How can a nanobody grip a helical surface where acidic and basic side chains sit among hydrophobic ones? Covering the hydrophobic parts can pay, but a charge buried alongside them needs a partner to replace its water. That was the problem posed by this tetratricopeptide repeat protein from Gloeocapsopsis. All structures and binding changes here were computed, and none was measured.

The target sequence: MLNEQAKLAKIVNSLQEIDRCNQTIQLDPSSAIAYYNRAQTYERLGEKAAAIADYNQAIRLNTNYTEAYYNRGLAYVDLGHKKQALQDFRAAAKLFFAKGDIENYQTAKSLCQEIHQLKTLNNDNNSSPIVENMFSATVN

The starting nanobody: QVQLQESGGGLVQPGGSLRLSCAASGSPLLNQRMGWYRQPPGKQREWVATITYYDTTLYADSVKGRFAISRDNAKNTVYLQMNDLKPEDTAVYYCNALGGEESSWGQGTQVTVSS

Folding the sequences together gives this model.
Amino acid sequence: MLNEQAKLAKIVNSLQEIDRCNQTIQLDPSSAIAYYNRAQTYERLGEKAAAIADYNQAIRLNTNYTEAYYNRGLAYVDLGHKKQALQDFRAAAKLFFAKGDIENYQTAKSLCQEIHQLKTLNNDNNSSPIVENMFSATVN
Amino acid sequence: QVQLQESGGGLVQPGGSLRLSCAASGSPLLNQRMGWYRQPPGKQREWVATITYYDTTLYADSVKGRFAISRDNAKNTVYLQMNDLKPEDTAVYYCNALGGEESSWGQGTQVTVSS
């Protein structure tokens, strides 16, 4: 009973956060942070495809968005997309190093090493065409 | 503004076990992804393990096979089960998440492995 109320409250809070991100994006469609925040909220809701699409948009708007690469990499791990995860962790590592953030640089490198060894991520090339279509469809 | 509290550290002999807990407070979306980190004496903080929101687990080479990260979503708590502890596991252990907000570190919990 109480556990179910806590779960419902988390869903409601996440939907409210989506609404706030939507409002920010409507007012400023170039807000990389708003897309990034919406991506994380979609991940909490279990909406993997929507999360990846929003990470893609955050990175398109800010190609140096270190946290977006790092977290999209982890989302790709959950999707079993090994090559895409490695690519993202390498991008994050490069950006952490450029900032002088040695601790997170080493973390990203260690993640790359672990991902390289995982057998459960053998399907590396499954990129989502739906994500690309969503961005193409908005051209209209 | 998630506040993270680490607990469960202590003094243990080599070969022993400890379970660390990471609890979030407030109205936490206990992060979709959580990690354990450690800072050995005189060294930089280093990554230990990550659990993703979908419970994929990732480990540093130095702890793989000995440590297990897990989550209890009902309690908004992440655990680190540490088995076969070695003197080189001596460190302050921290939990943290990369969530797009300023990273904040708690006080950590001391693990000392000494014969």
């Amino acid at each position: 009973m109480l556990n179910e109320q806590a779960k419902l409250a988390k869903i409601v809070n996440s939907l409210q956060e989506i609404d706030r991100c939507n409002q920010t994006i409507q007012l400023d469609p170039s807000s990389a942070i708003a897309y990034y925040n919406r991506a994380q909220t979609y991940e909490r809701l279990g909406e993997k495809a929507a999360a990846i699409a929003d990470y893609n948009q955050a990175i398109r708007l800010n190609t140096n968005y270190t946290e977006a690469y790092y977290n999209r990499g982890l989302a790709y791990v959950d999707l079993g997309h090994k090559k895409q995860a490695l690519q993202d962790f390498r991008a994050a590592a490069k950006l952490f190093f450029a900032k002088g953030d040695i601790e997170n640089y080493q973390t990203a490198k260690s993640l790359c090493q672990e991902i390289h060894q995982l057998k459960t991520l053998n399907n590396d090339n499954n990129s989502s065409p739906i994500v690309e279509n969503m961005f193409s469809a908005t051209v209209n | 503004q998630v506040q993270l509290q680490e607990s469960g550290g202590g003094l243990v002999q080599p070969g022993g076990s400890l379970r660390l807990s990471c609890a979030a407070s407030g109205s936490p979306l206990l992060n979709q992804r959580m990690g354990w980190y450690r800072q050995p004496p005189g060294k930089q903080r280093e990554w230990v393990a990550t659990i993703t929101y979908y419970d994929t687990t990732l480990y540093a080479d130095s702890v793989k096979g000995r440590f297990a990260i897990s989550r209890d979503n009902a309690k908004n708590t992440v655990y680190l089960q540490m088995n076969d502890l070695k003197p080189e596991d001596t460190a302050v252990y921290y939990c943290n998440a990369l969530g797009g907000e300023e990273s904040s570190w708690g006080q950590g919990t001391q693990v000392t492995v000494s014969s």

Residues are numbered sequentially along each chain, not by an antibody scheme. Every change was made in the nanobody, starting from the best design so far, the incumbent.

Trial 1 combined Arg33→Gln in CDR1 with Leu58→Tyr in CDR2. Arg33 had formed a salt bridge with the target's Glu43, hydrogen-bonded to Asn71 and touched Leu74, while Leu58 rested on the target's Val77, Leu111 and Glu114. Predicted binding with the pair worsened sharply. No reliable complex emerged, and either the lost charge or the added bulk could have been responsible.

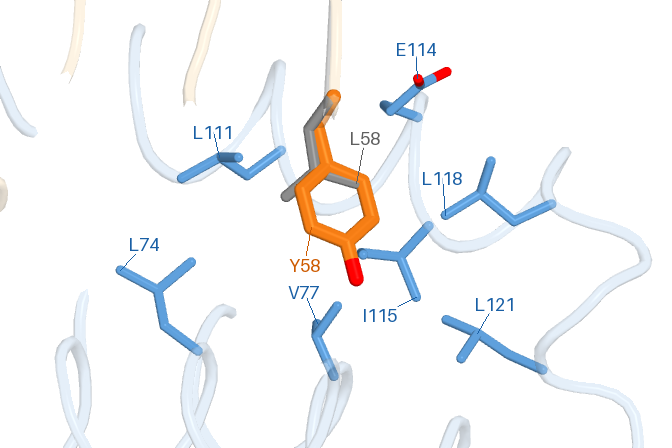
Leu58→Tyr, overlaid on the earlier pose near target Val77, Leu111 and Glu114, with the old side chain gray, the new one orange and target residues blue. Only one of the repeated predictions is pictured each time, with dashes for its possible hydrogen bonds; the text goes by what most predictions agree on, which may be fewer bonds.

Trial 2 made Leu58→Tyr alone, at the same largely hydrophobic patch. In this variant, modelled recognition of the target was far poorer. Again the binding arrangement was uncertain. Tyrosine was enough to do the damage, perhaps because its rigid ring and hydroxyl fitted badly where leucine had nestled.

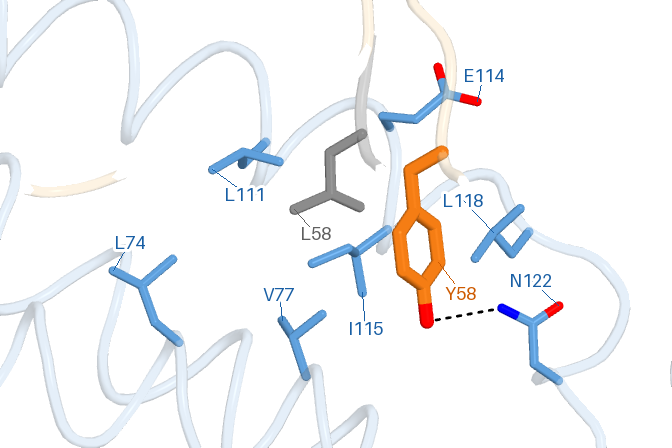
Leu58→Tyr near target Val77, Leu111 and Glu114.

Trial 3 paired Pro28→Asp, at a CDR1 position with no lasting contact, with Tyr54→Ala in CDR2. Tyr54 had hydrogen-bonded to the target backbone at Glu43 and Gly46 and leaned on Gly46, Lys48 and Asp78. Following these changes, the complex showed improved predicted binding, and the variant became the incumbent. Ala54 touched the target's Asp78 and bonded to it through its backbone, while Asp28 found no regular partner. A smaller residue may have let CDR2 settle closer, though neither change was isolated.

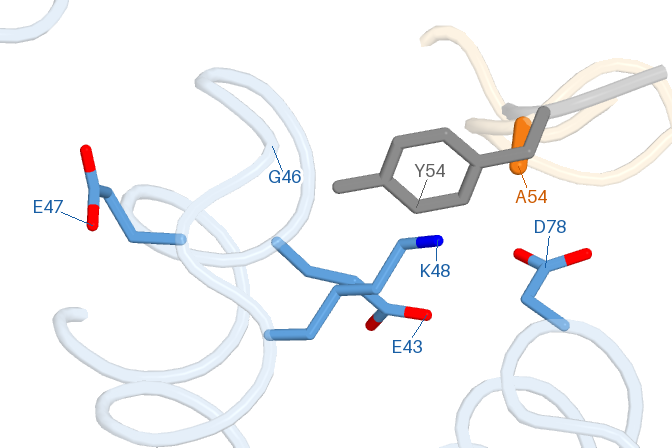
Tyr54→Ala near target Glu43, Gly46, Lys48 and Asp78.

Trial 4 introduced Arg33→Asn, Thr52→Tyr, Tyr53→Gln and Glu102→His. Besides Arg33's salt bridge, these involved Thr52's hydrogen bond to the target's Asp78 and Tyr53's packing against Glu43 and Arg44; Glu102, in CDR3, had no stable contact. The computed call was much worse. The complex could not be placed reliably, plausibly because several neighboring contacts were disturbed at once.

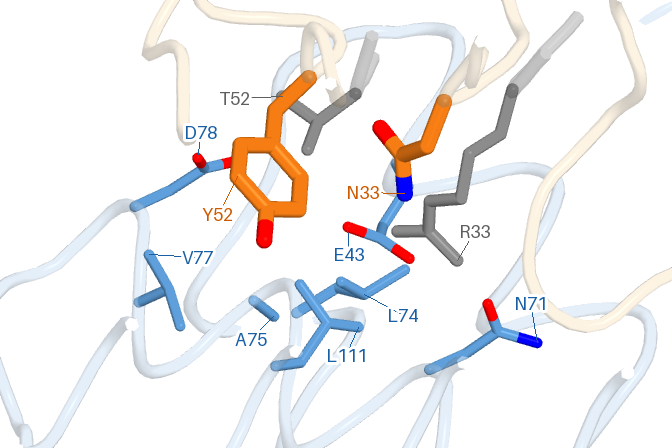
Arg33→Asn and Thr52→Tyr near target Glu43, Asn71 and Asp78.

Trial 5 made Leu98→Arg in CDR3, where leucine had lain against the target's Tyr70. Predicted binding with arginine improved, and the change was carried forward. Arg98 kept that contact and added a hydrogen bond to the target's Asn104; elsewhere, the nanobody's Asp61 gained one to Gln117. A long side chain that both packs and reaches a polar partner may have suited this spot.

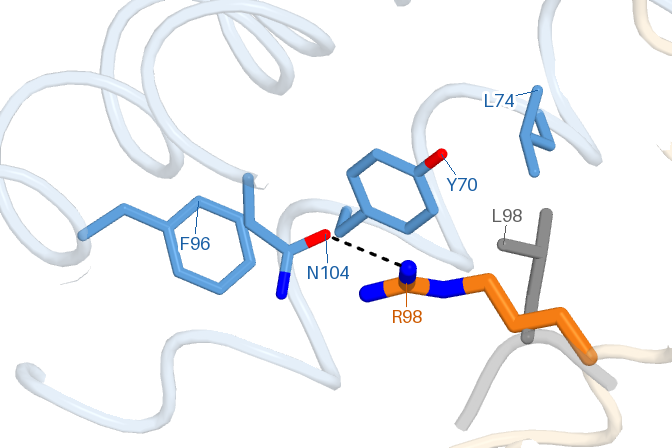
Leu98→Arg near target Tyr70, Phe96 and Asn104.

Trial 6 combined Asp28→Tyr, Tyr53→His, Arg98→Gln and Glu101→Gln. Asp28 had been unengaged, but Tyr53 touched the target's Glu43 and Arg44, Arg98 held Tyr70 and Asn104, and Glu101 hydrogen-bonded to Tyr65. In this variant, predicted recognition was much poorer. With no dependable structure, the loss could not be traced to any one change.

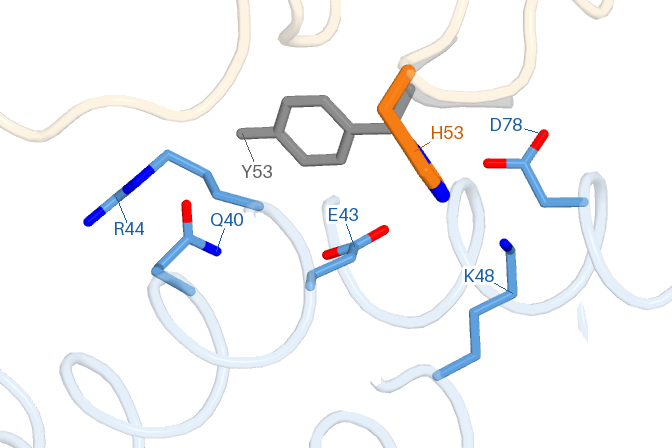
Tyr53→His, overlaid on the earlier pose near target Glu43 and Arg44.

Trial 7 made Tyr53→Pro, replacing the ring that lay against the target's Glu43 and Arg44. Following this change, the complex showed severely impaired binding in the model. Pro53 made no lasting contact, the nanobody moved, and its Arg33 stopped packing against the target's Asn71. Proline probably lacked the reach and may also have distorted the loop.

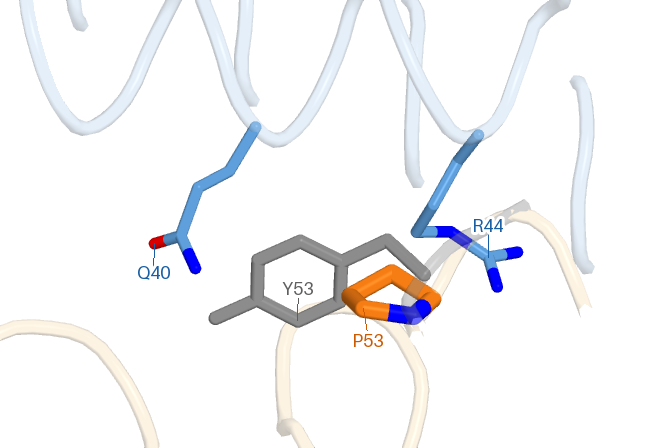
Tyr53→Pro near target Gln40 and Arg44, with the earlier nanobody overlaid on the new pose.

Trial 8 paired Leu30→Val, in CDR1 against the target's Lys10, with Leu58→Val at the Val77 and Leu111 patch. The computed call was far worse. Val30 kept Lys10 and gained a backbone hydrogen bond to the target's Arg44, but Val58 no longer reached Val77. The nanobody's Tyr59 and Asp61 lost their bonds to Glu114 and Gln117, suggesting that this flank had loosened.

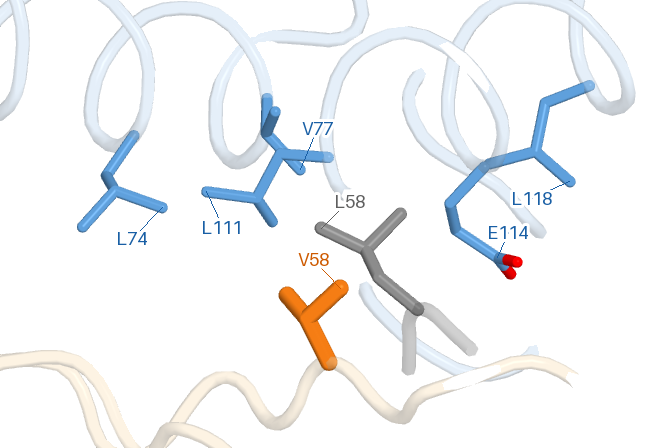
Leu58→Val near target Val77, Leu111 and Glu114.

Trial 9 joined Leu58→Val to Glu101→Arg, reversing the charge of the residue bonded to the target's Tyr65. Predicted binding with this pair worsened greatly. The nanobody shifted: Val58 met the target's Gln106, and Arg101 formed a salt bridge with Glu17 while approaching the like-charged Arg44. Contacts with Asn71, Glu114 and Tyr70 were lost, apparently outweighing the new ion pair.

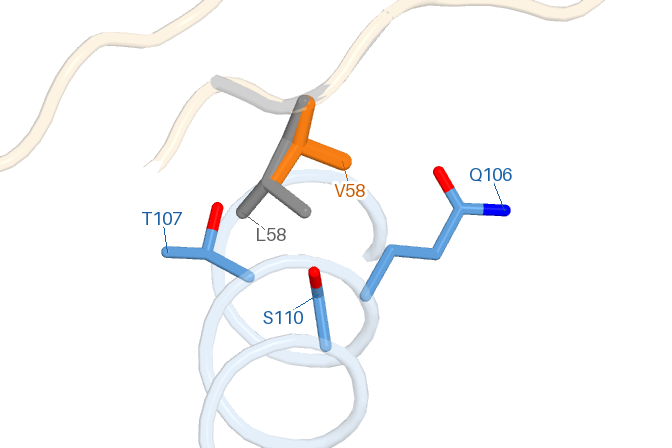
Leu58→Val near target Gln106, Thr107 and Ser110, with the earlier nanobody overlaid on the new pose.

Trial 10 combined Leu58→Phe, at the hydrophobic patch, with Arg98→Asn, beside the target's Tyr70 and Asn104. In this variant, modelled recognition was far poorer. Phe58 additionally reached the target's Ile115 and Leu118, but Asn98 only grazed its neighbors. The nanobody moved, and its Thr56, Tyr59 and Asp61 lost hydrogen bonds. Wider hydrophobic contact seemed not to make up for the altered seating.

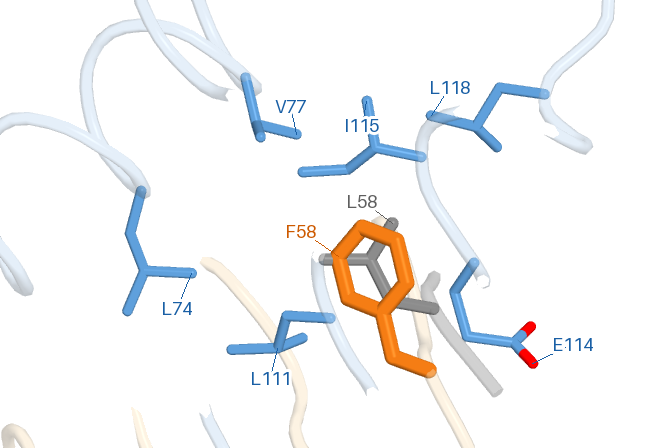
Leu58→Phe near target Val77, Leu111, Ile115 and Leu118.

Trial 11 made Asp28→Met, at the unengaged position, and Tyr53→Lys, against the target's Glu43 and Arg44. Following these changes, the complex showed heavily impaired predicted binding. Met28 merely brushed the target's Ala6. Lys53 bonded to Gln40's backbone and formed a salt bridge with Glu43, but sat near Arg44, whose repulsion may have offset those gains. The nanobody's Asn31, Thr52 and Leu58 also lost packing.

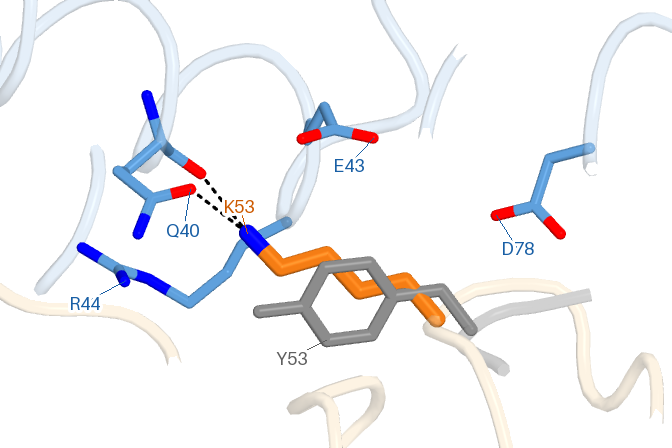
Tyr53→Lys near target Gln40, Glu43 and Arg44.

Trial 12 paired Arg98→Lys, at the target's Tyr70 and Asn104, with Gly100→Ala, where glycine had skimmed Tyr36, Gln40 and Glu67. The computed call was no real difference, so the incumbent stayed. Ala100 touched the target only lightly, and Lys98 kept no consistent contact. The contacts did not explain this tolerance, and positive charge at 98 may have mattered more than any particular bond.

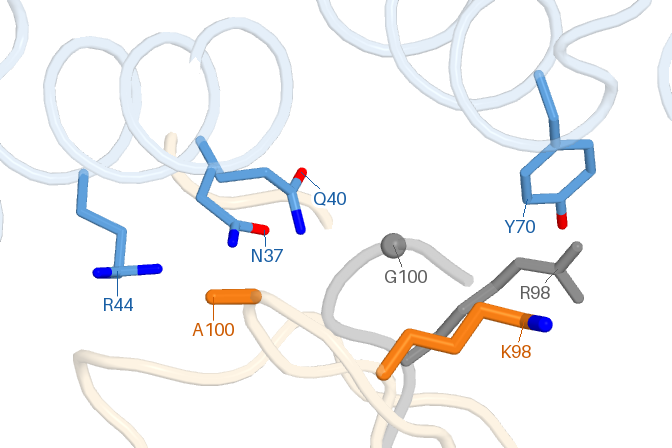
Arg98→Lys and Gly100→Ala near target Asn37, Gln40 and Tyr70, with the earlier nanobody overlaid on the new pose.

Trial 13 introduced Thr52→Asp, Tyr53→Val, Leu58→Asn and Tyr59→Arg. The old residues had engaged, in order, the target's Asp78, its Glu43 and Arg44, the hydrophobic patch, and Glu114. Predicted binding with this set worsened drastically. No trustworthy complex resulted. An acid facing Asp78 and an amide on a hydrophobic surface were both plausible causes.

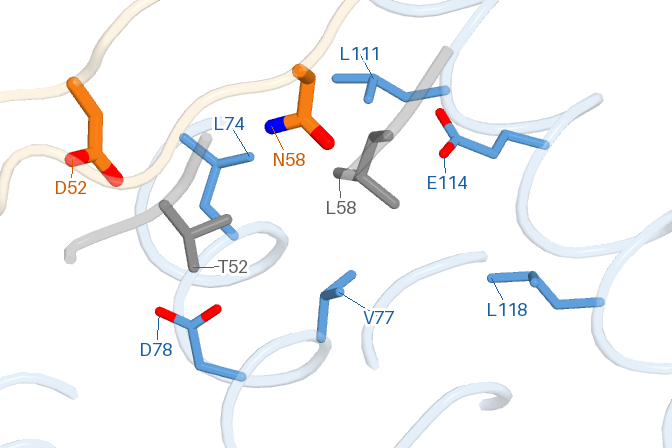
Thr52→Asp and Leu58→Asn near target Val77, Asp78 and Leu111.

Trial 14 made Thr52→Met, removing the hydroxyl bonded to the target's Asp78. In this variant, predicted recognition was poorer. Met52 packed against the target's Leu74, Val77 and Asp78 without that bond, while the nanobody's Ala54 and Thr56 lost packing. The carboxylate apparently preferred a small hydrogen-bond donor to hydrophobic bulk.

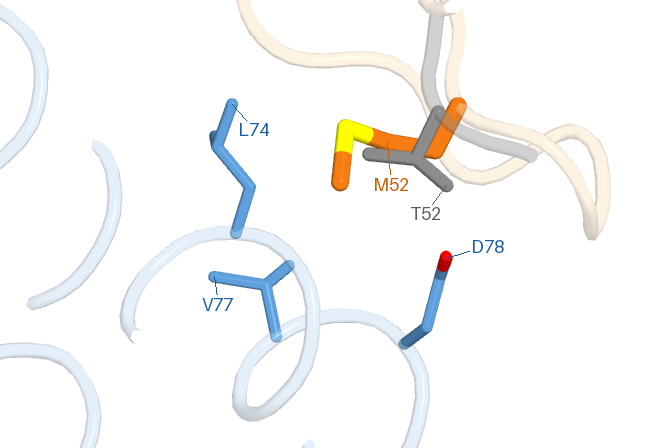
Thr52→Met near target Leu74, Val77 and Asp78.

Trial 15 made Glu101→Asp, shortening the acid that touched the target's Tyr65. Following this change, the complex showed essentially unchanged predicted binding, and the incumbent stayed. Asp101 retained the packing and hydrogen bond, and the nanobody's Gly100 gained a backbone bond to the target's Tyr36. Either acid seemed long enough.

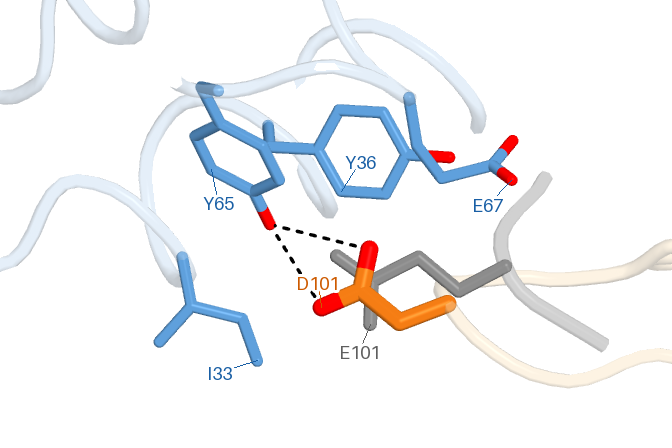
Glu101→Asp near target Tyr36, Tyr65 and Glu67.

Trial 16 made Tyr53→Phe, removing the hydroxyl from the ring against the target's Glu43 and Arg44. The computed call was about the same, and the incumbent stayed. Phe53 kept both contacts, suggesting that the ring did the work.

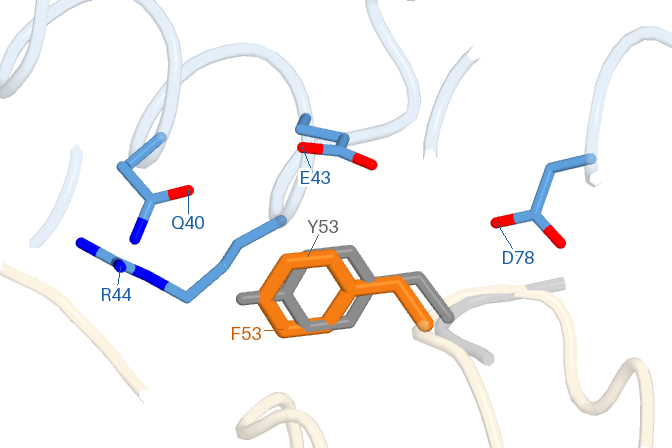
Tyr53→Phe near target Glu43 and Arg44.

Trial 17 combined Asn31→Asp, Tyr53→Phe, Ala54→Gly and Tyr59→Phe. Asn31, in CDR1, had touched the target's Arg44, as had Tyr53; Ala54 and Tyr59 had bonded through their backbones to Asp78 and Glu114. Predicted binding with this set improved, making it the incumbent. Asp31 formed a salt bridge with the target's Lys10 and a backbone bond to Arg44, while Phe53 kept its packing and Gly54 and Phe59 their backbone bonds. The nanobody's Asn73 and Asn76 also bonded to Lys10, and its Leu30 moved from Lys10 to Glu17. An acid between two basic residues offered a likely explanation, but Asp31 was never tested alone.

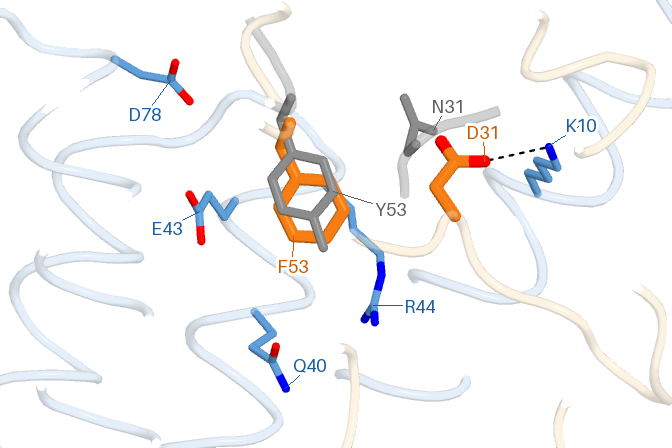
Asn31→Asp and Tyr53→Phe near target Lys10, Glu43 and Arg44.

That variant was the best overall, with a confidently modelled interface and far better predicted binding than the start. It carried Pro28→Asp, Asn31→Asp, Tyr53→Phe, Tyr54→Gly, Tyr59→Phe and Leu98→Arg.

Its sequence: QVQLQESGGGLVQPGGSLRLSCAASGSDLLDQRMGWYRQPPGKQREWVATITFGDTTLFADSVKGRFAISRDNAKNTVYLQMNDLKPEDTAVYYCNARGGEESSWGQGTQVTVSS

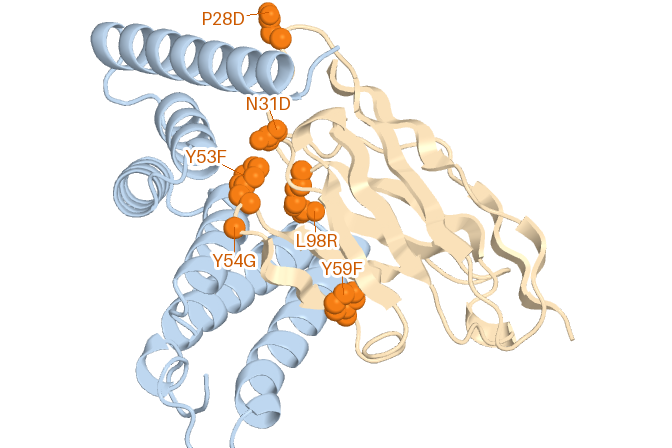
The whole final complex, with the target pale blue, the nanobody pale orange and side chains that differ from the start as orange spheres.

For this target, the predictions favored a CDR2 with a small hydrogen-bond donor at 52 facing the target's Asp78, tyrosine or phenylalanine at 53 against Glu43 and Arg44, a small residue at 54, and leucine at 58 against Leu111 and Glu114. Around it, they favored matched charges: the nanobody's Asp31 by the target's Lys10, Arg33 by Glu43, and Arg98 by Glu67, Tyr70 and Asn104, although the evidence for 31, 33 and 54 came only from combined changes. The framework contributed untested contacts too, with Arg45 on the target's Glu103, Trp47 on Thr107, Ser110 and Leu111, and Lys64 on Glu114.

The predictions argued most directly against tyrosine at 58, proline at 53 and methionine at 52, and every variant that replaced Leu58 or Arg33 fared badly. They also counseled against trusting a new salt bridge or broader packing when it came with a nearby like charge or the loss of established hydrogen bonds.